# Shaping a minibinder against a BLUF domain

The target is a BLUF domain-containing protein from Anaerolineales, or possibly one domain of it.

Target sequence: MLSIVYASSAVRLFTRSELVDLLEVSHTANNTHGITGMLLYRGGNFIQVIEGENEEVLQLYENIKADPRHKDVTLLTQDPITTRQFPDWSMGFRNLDKMTEEELAGYSDFLDNDFSPAFFKDKPTRAYILLLSFKDSMTD

Starting binder, 71 residues: MSKEELLKYILERLFEIYQEVFGKLEEIFIEAAKNDFKMDKSSKKKFKTLAKILFFLIRDIQIVKRMLKEQ

Predicted structure:
Amino acid sequence: MLSIVYASSAVRLFTRSELVDLLEVSHTANNTHGITGMLLYRGGNFIQVIEGENEEVLQLYENIKADPRHKDVTLLTQDPITTRQFPDWSMGFRNLDKMTEEELAGYSDFLDNDFSPAFFKDKPTRAYILLLSFKDSMTD
Amino acid sequence: MSKEELLKYILERLFEIYQEVFGKLEEIFIEAAKNDFKMDKSSKKKFKTLAKILFFLIRDIQIVKRMLKEQ
Repeated sequence: MLSIVYASSAVRLFTRSELVDLLEVSHTANNTHGITGMLLYRGGNFIQVIEGENEEVLQLYENIKADPRHKDVTLLTQDPITTRQFPDWSMGFRNLDKMTEEELAGYSDFLDNDFSPAFFKDKPTRAYILLLSFKDSMTD
Repeated sequence: MSKEELLKYILERLFEIYQEVFGKLEEIFIEAAKNDFKMDKSSKKKFKTLAKILFFLIRDIQIVKRMLKEQ
């Protein structure tokens, strides 16, 4: 399997309803292709990890690069993996701006949980470190 | 040096710095894993500072890539 993390910029700031719509469409499409991952959004900037079978992940990344809603798509990591890091999500979402708990219902706050020694007995993936770094870049 | 050549040079340097900063973040996280994934206050502050620097670098890389496409 393959893990890709990329950064991109929204063409314009997304409203909360536009982010919810994006998540619903992305969740359905990615579940059909066996793709899991996490999408973080902060003030017009996306950080996304996608993971799954190599061909499916590479095709999705090419589609993202061609998507007019994204610009400045920049590959941050591309690593072979043996185990999914975000297996419970066809598409998870974290808007690091202000959102209510009702707007986040049904999505994972995976990066808000404390670290677990059992989960990280081996070295953590670069994808996990990048997502945690993005989250921490927002906190004082 | 042409404007395009200068931008490619700068982009390459930015990626080098990005990789070094990311490596430092990895070192801190690996060391925390040895201590039951707990960071002391000093390590948390360093991680937070490096994380901010990393995302400034990512933004700068995106800007320079855009400038190259406009050439």

The site spans a target helix bearing Arg126, Ile129, Leu132 and Ser133, strand residues including Thr74 and Leu76, and nearby loops. Every structure and binding outcome here is computed, not measured. Each candidate makes substitutions in the reference, the best binder so far, and is compared with it.

## 1. Leu25Pro

Leu25, in the binder's first helix, grazes target Ile129 and Ser133. Is Leu25Pro affinity-enhancing, affinity-reducing or neutral?

Strongly affinity-reducing, by prediction, and no reliable pose emerges. Proline lacks a backbone NH and probably disrupts the helix.

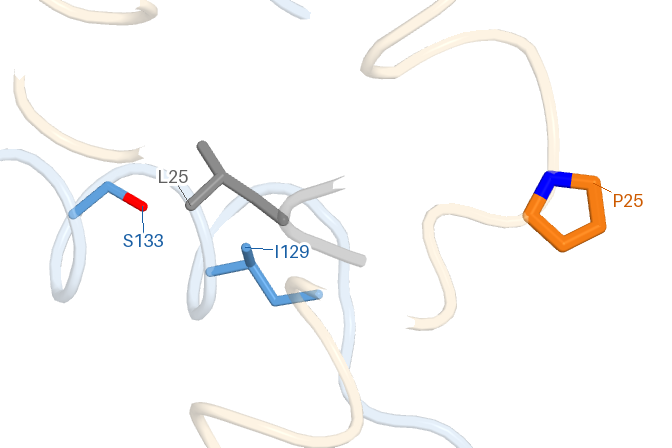
Leu25Pro overlaid on the reference pose, with the old side chain gray, the new orange, and target Ile129 and Ser133 blue. Only one of the repeated predictions is pictured each time, with dashes for its possible hydrogen bonds; only those that persist from model to model count as bonds in the text.

## 2. Phe29Tyr/Ile58Phe

Binder Phe29 rests against target Phe115, Pro124, Tyr128, Ile129 and Leu132; Ile58, in the binder's second helix, meets target Leu76. What happens with Phe29Tyr/Ile58Phe?

Predicted binding weakens, leaving the pose uncertain. A buried hydroxyl or a crowding ring could be responsible.

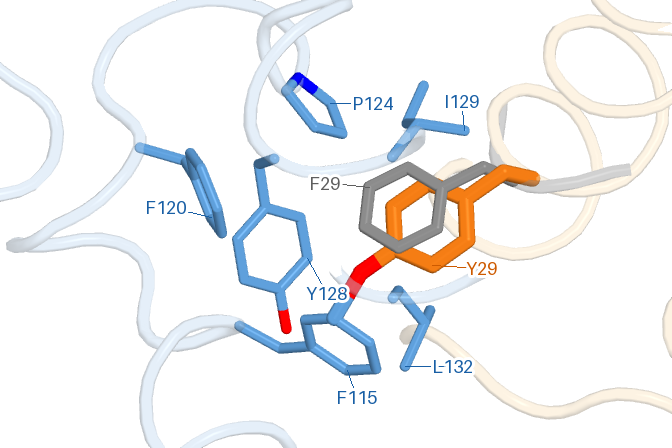
Phe29Tyr among target Phe115, Pro124, Tyr128, Ile129 and Leu132.

## 3. Tyr18Phe/Ala51Ser

Binder Tyr18 (first helix) touches target Leu76, and Ala51 (second helix) touches target Ser133. Suppose we introduce Tyr18Phe/Ala51Ser: how does binding respond?

Computed binding increases, making this the reference. Phe18 keeps its contact, while Ser51 hydrogen-bonds to Ser133 and reaches target Ser137. Either shedding a hydroxyl beside leucine or adding one among serines could help.

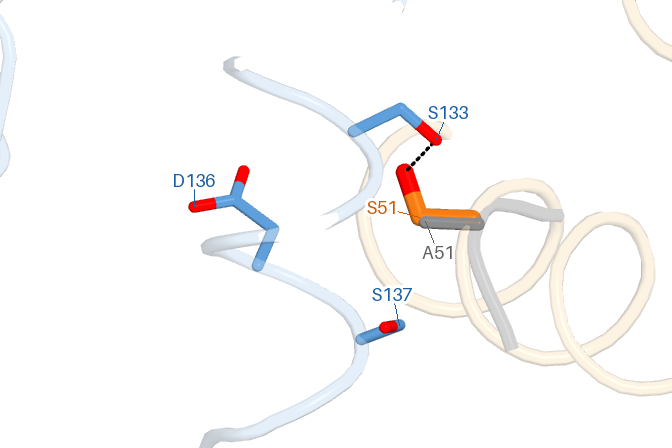
Ala51Ser beside target Ser133, Asp136 and Ser137.

## 4. Leu25Lys

Does Leu25Lys, replacing the binder leucine that brushes target Ile129 and Ser133, loosen the hold?

Yes, the modelled hold drops sharply. Lys25 hydrogen-bonds to Ser133 and the Ile129 backbone, but binder Ser51 loses its own bond to Ser133. Burying a charge may cost more than the new bonds repay.

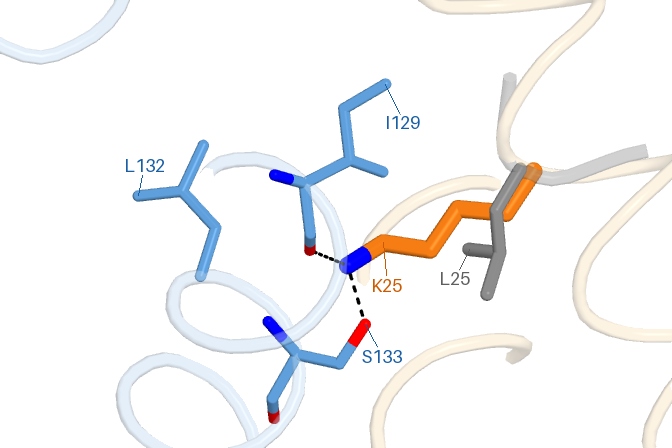
Leu25Lys near target Ile129, Leu132 and Ser133.

## 5. Ile30Asn/Ile58Val

Binder Ile30 (first helix) has no lasting target contact, while Ile58 meets target Leu76. How would you categorise Ile30Asn/Ile58Val?

Affinity-enhancing in the model, so both carry forward. Asn30 skims target Lys123, Pro124 and Ile129, Val58 retains Leu76, and binder Glu26 gains a salt bridge with target Arg126. The helices may settle better, though neither substitution is tested alone.

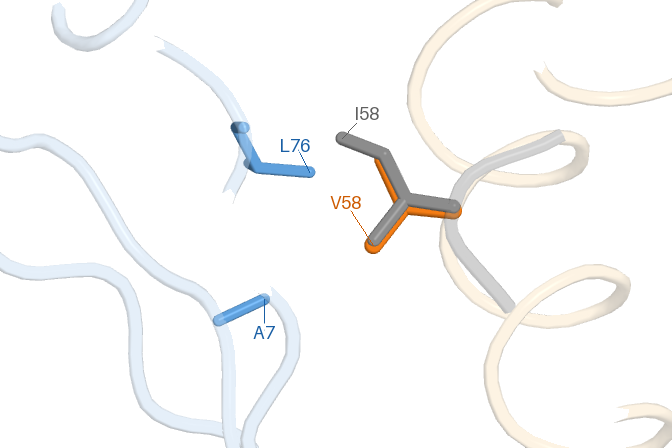
Ile58Val with target Ala7 and Leu76.

## 6. Leu57Ile

Leu57, in the binder's second helix, makes no consistent target contact. What if we go with Leu57Ile?

Predicted binding is roughly unchanged, and the reference stands. Isoleucine also stays clear of the target, so this conservative swap probably matters little.

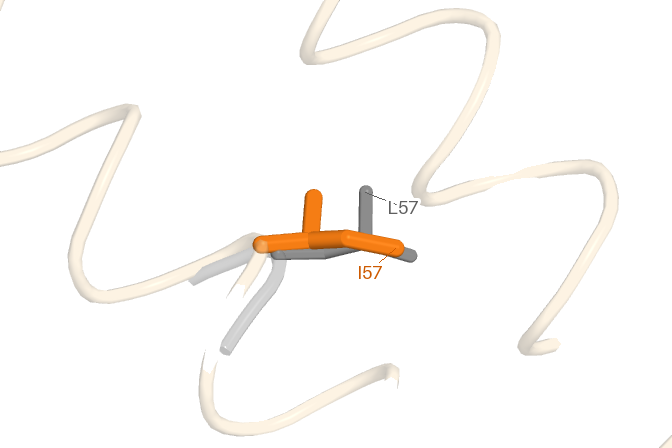
Leu57Ile, with no target residue near enough to draw.

## 7. Met39Gln

Met39, in the binder's loop, also lacks a steady partner on the target. What does introducing Met39Gln do?

Computed binding stays put, and Met39 remains. Glutamine finds no partner either, suggesting that this position tolerates polarity without benefiting.

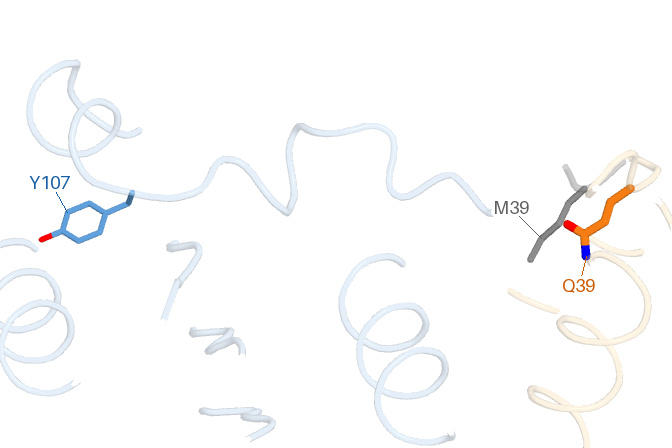
Met39Gln near target Tyr107.

## 8. Phe15Trp

Phe15, in the binder's first helix, lies against target Thr74. Does Phe15Trp reduce the grip?

No, the predicted grip becomes firmer, giving a new reference. Trp15 spans target Thr74 and Leu76. Its larger ring plausibly covers more of the strand, outweighing the loss of the salt bridge from binder Glu26 to target Arg126.

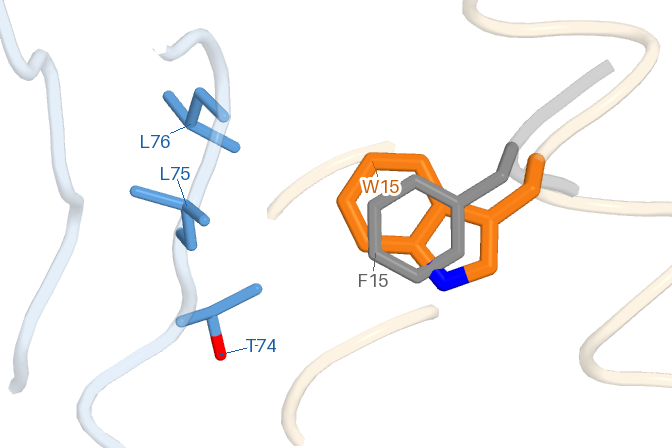
Phe15Trp beside target Thr74, Leu75 and Leu76.

## 9. Ile61Gly

Ile61, in the binder's second helix, only brushes target Thr74. Does Ile61Gly enhance affinity, reduce it or neither?

It reduces predicted affinity. Gly61 has no steady contact, and binder Trp15 loses Thr74. Glycine may loosen the helix and remove support for the tryptophan.

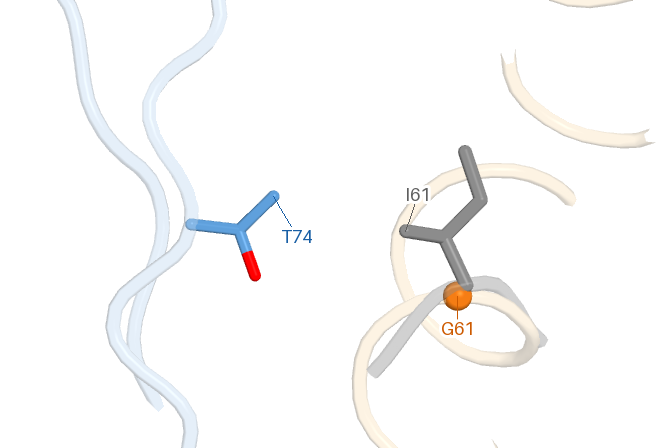
Ile61Gly near target Thr74.

## 10. Phe55Glu

Phe55, in the binder's second helix, sits against target Phe134 and Ser137. What becomes of binding with Phe55Glu?

It gets much weaker in the model, and the pose moves. Glu55 still meets Phe134 and hydrogen-bonds to Ser137, but a carboxylate is probably a poor replacement for a ring on this hydrophobic patch.

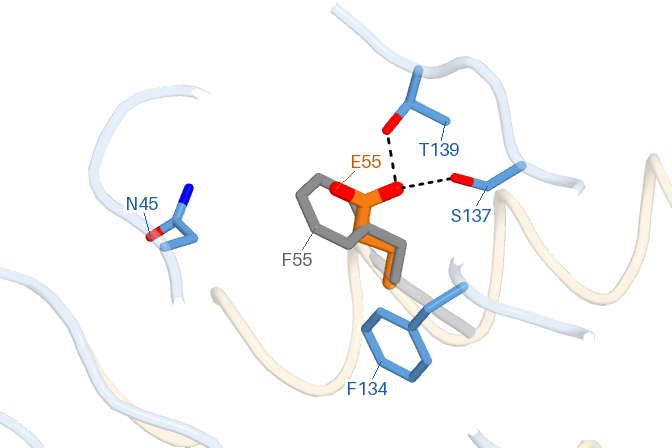
Phe55Glu with target Asn45, Phe134, Ser137 and Thr139.

## 11. Phe47Lys/Lys52Arg

In the binder's second helix, Phe47 covers target Leu132, Ser133 and Asp136, and Lys52 touches target Ser137. Suppose we make Phe47Lys/Lys52Arg: what follows?

Expected binding holds about level, so neither is kept. Lys47 trades the ring's packing for a salt bridge with Asp136, perhaps an even exchange, while Arg52 preserves the Ser137 contact.

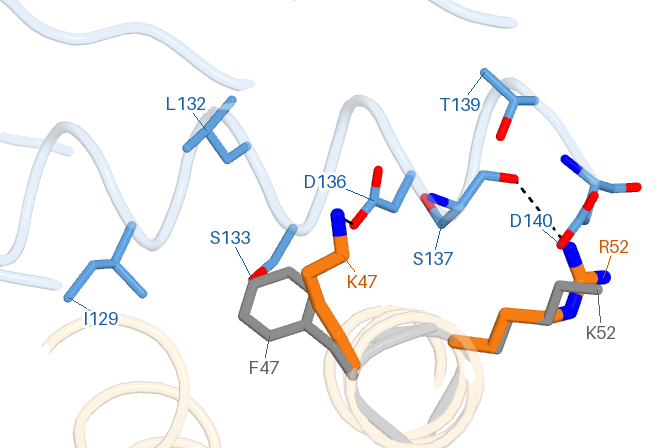
Phe47Lys/Lys52Arg facing target Leu132, Ser133, Asp136 and Ser137.

## 12. Lys52Ile/Val58Ala

Binder Lys52 touches target Ser137, and Val58 contacts target Leu76 and Phe134. Does Lys52Ile/Val58Ala weaken the hold?

Yes, the computed hold is greatly reduced. Ile52 keeps Ser137, but Ala58 loses Leu76 and scarcely reaches Phe134. Alanine may leave a cavity, although losing lysine's charge near the target's acidic tail could also matter.

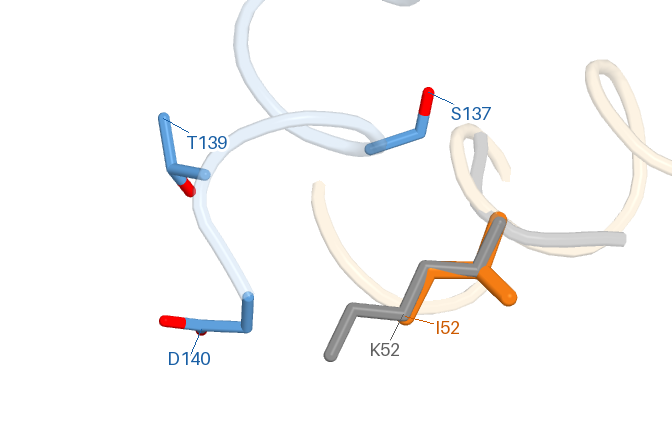
Lys52Ile beside target Ser137, Thr139 and Asp140.

## 13. Arg59Tyr

Arg59, in the binder's second helix, just reaches target Asn45. Which category fits Arg59Tyr?

About affinity-neutral, by prediction, so Arg59 stays. Tyr59 leans more fully on Asn45, but extra contact with this polar residue apparently adds little.

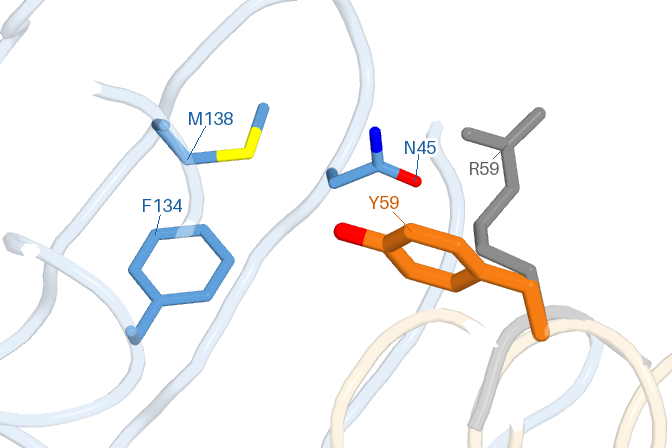
Arg59Tyr near target Asn45, Phe134 and Met138.

## 14. Phe29Leu

Binder Phe29 nestles among target Phe115, Pro124, Tyr128, Ile129 and Leu132. What happens if we choose Phe29Leu?

Predicted binding improves, and this becomes the reference. Leu29 keeps only Pro124, Ile129 and Leu132, while binder Phe55 regains target Ile47 and Ser133. The smaller side chain may let the binder seat better overall.

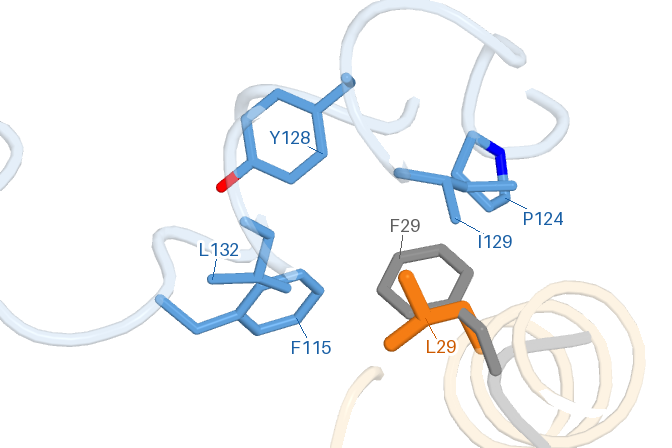
Phe29Leu among target Phe115, Pro124, Tyr128, Ile129 and Leu132.

## 15. Leu25Phe/Lys48Arg

Binder Leu25 grazes target Ile129 and Ser133; Lys48 (second helix) hydrogen-bonds to target Thr139 and forms a salt bridge with Asp140. What follows from Leu25Phe/Lys48Arg?

Modelled binding decreases steeply, and the binder shifts. Phe25 presses on Ile129, while Arg48 turns to target Ser108, Leu111 and Asp136. Either crowding by the ring or the redirected charge could displace the binder.

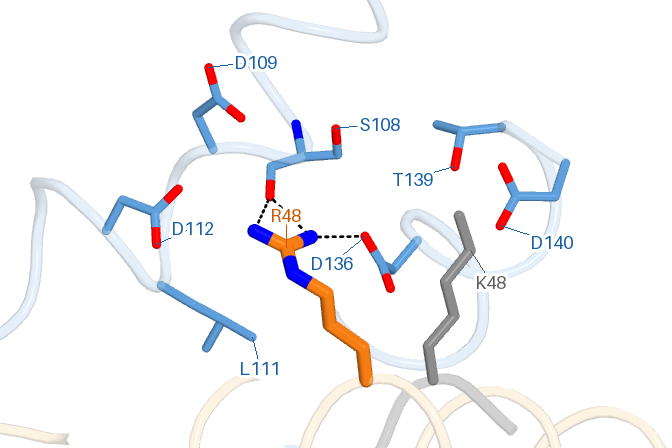
Lys48Arg with target Ser108, Leu111, Asp136, Thr139 and Asp140.

## 16. Phe22Ser

Phe22, in the binder's first helix, lies across target Arg126, Ile129 and Leu130. Does Phe22Ser lessen the hold?

Yes, the predicted hold falls markedly. Ser22 maintains none of these contacts, probably being too small and polar to cover the patch.

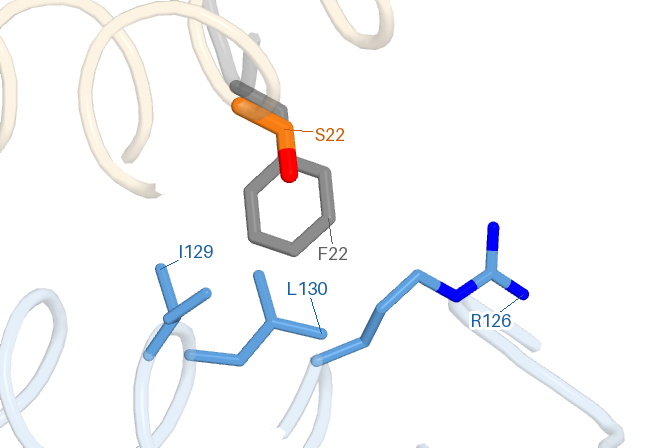
Phe22Ser facing target Arg126, Ile129 and Leu130.

## 17. Phe47His/Ser51Thr

Binder Phe47 covers target Leu132, Ser133 and Asp136; Ser51 hydrogen-bonds to Ser133 and touches Asp136 and Ser137. How does Phe47His/Ser51Thr rate?

Strongly affinity-reducing in the model. His47 loses Ser133, and Thr51 touches only Ser133, without the hydrogen bond. Threonine's extra methyl may fit badly, but histidine could share the blame.

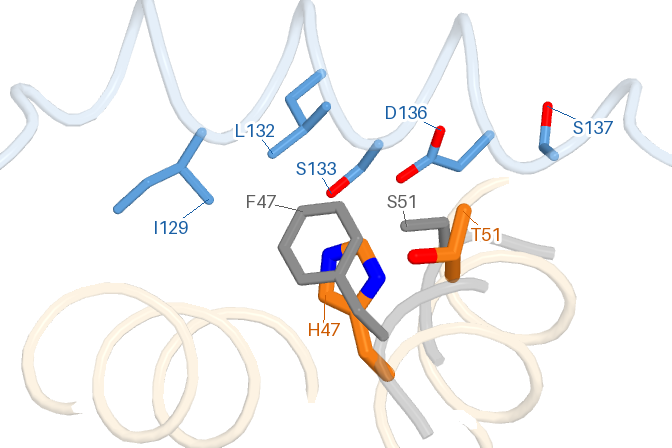
Phe47His/Ser51Thr beside target Leu132, Ser133, Asp136 and Ser137.

## What does this target want from a binder?

Candidate 14 is best overall, carrying Phe15Trp/Tyr18Phe/Phe29Leu/Ile30Asn/Ala51Ser/Ile58Val. Its predicted binding far exceeds the start's, with a confidently modelled interface.

Final sequence: MSKEELLKYILERLWEIFQEVFGKLEEILNEAAKNDFKMDKSSKKKFKTLSKILFFLVRDIQIVKRMLKEQ

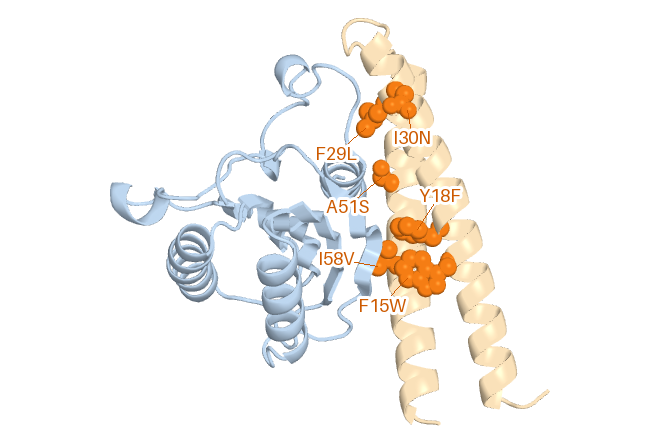
The final complex, target pale blue and binder pale orange, with side chains that differ from the start as orange spheres.

The predictions favor hydrophobic coverage sized to each patch. Binder Trp15 and Phe18 cover the target's strand at Leu76, Phe22 covers target Ile129 and Leu130, and Phe55 meets target Phe134. Binder position 29 prefers leucine to phenylalanine, and Leu25 and Ile61 seem worth keeping despite their light contacts. Val58 and Asn30 are supported only as a pair, as are Phe18 and Ser51.

Polar contacts complete the interface: binder Ser51 with target Ser133, Lys48 with target Thr139 and Asp140, and Gln62 and Arg66 with target Asp72. Binder positions 39, 57 and 59 tolerate the swaps tried.

The predictions argue against proline or lysine at binder position 25, serine at 22, glutamate at 55 and glycine at 61. Added hydrogen bonds do not appear to make up for placing a charge where a hydrophobic side chain fits.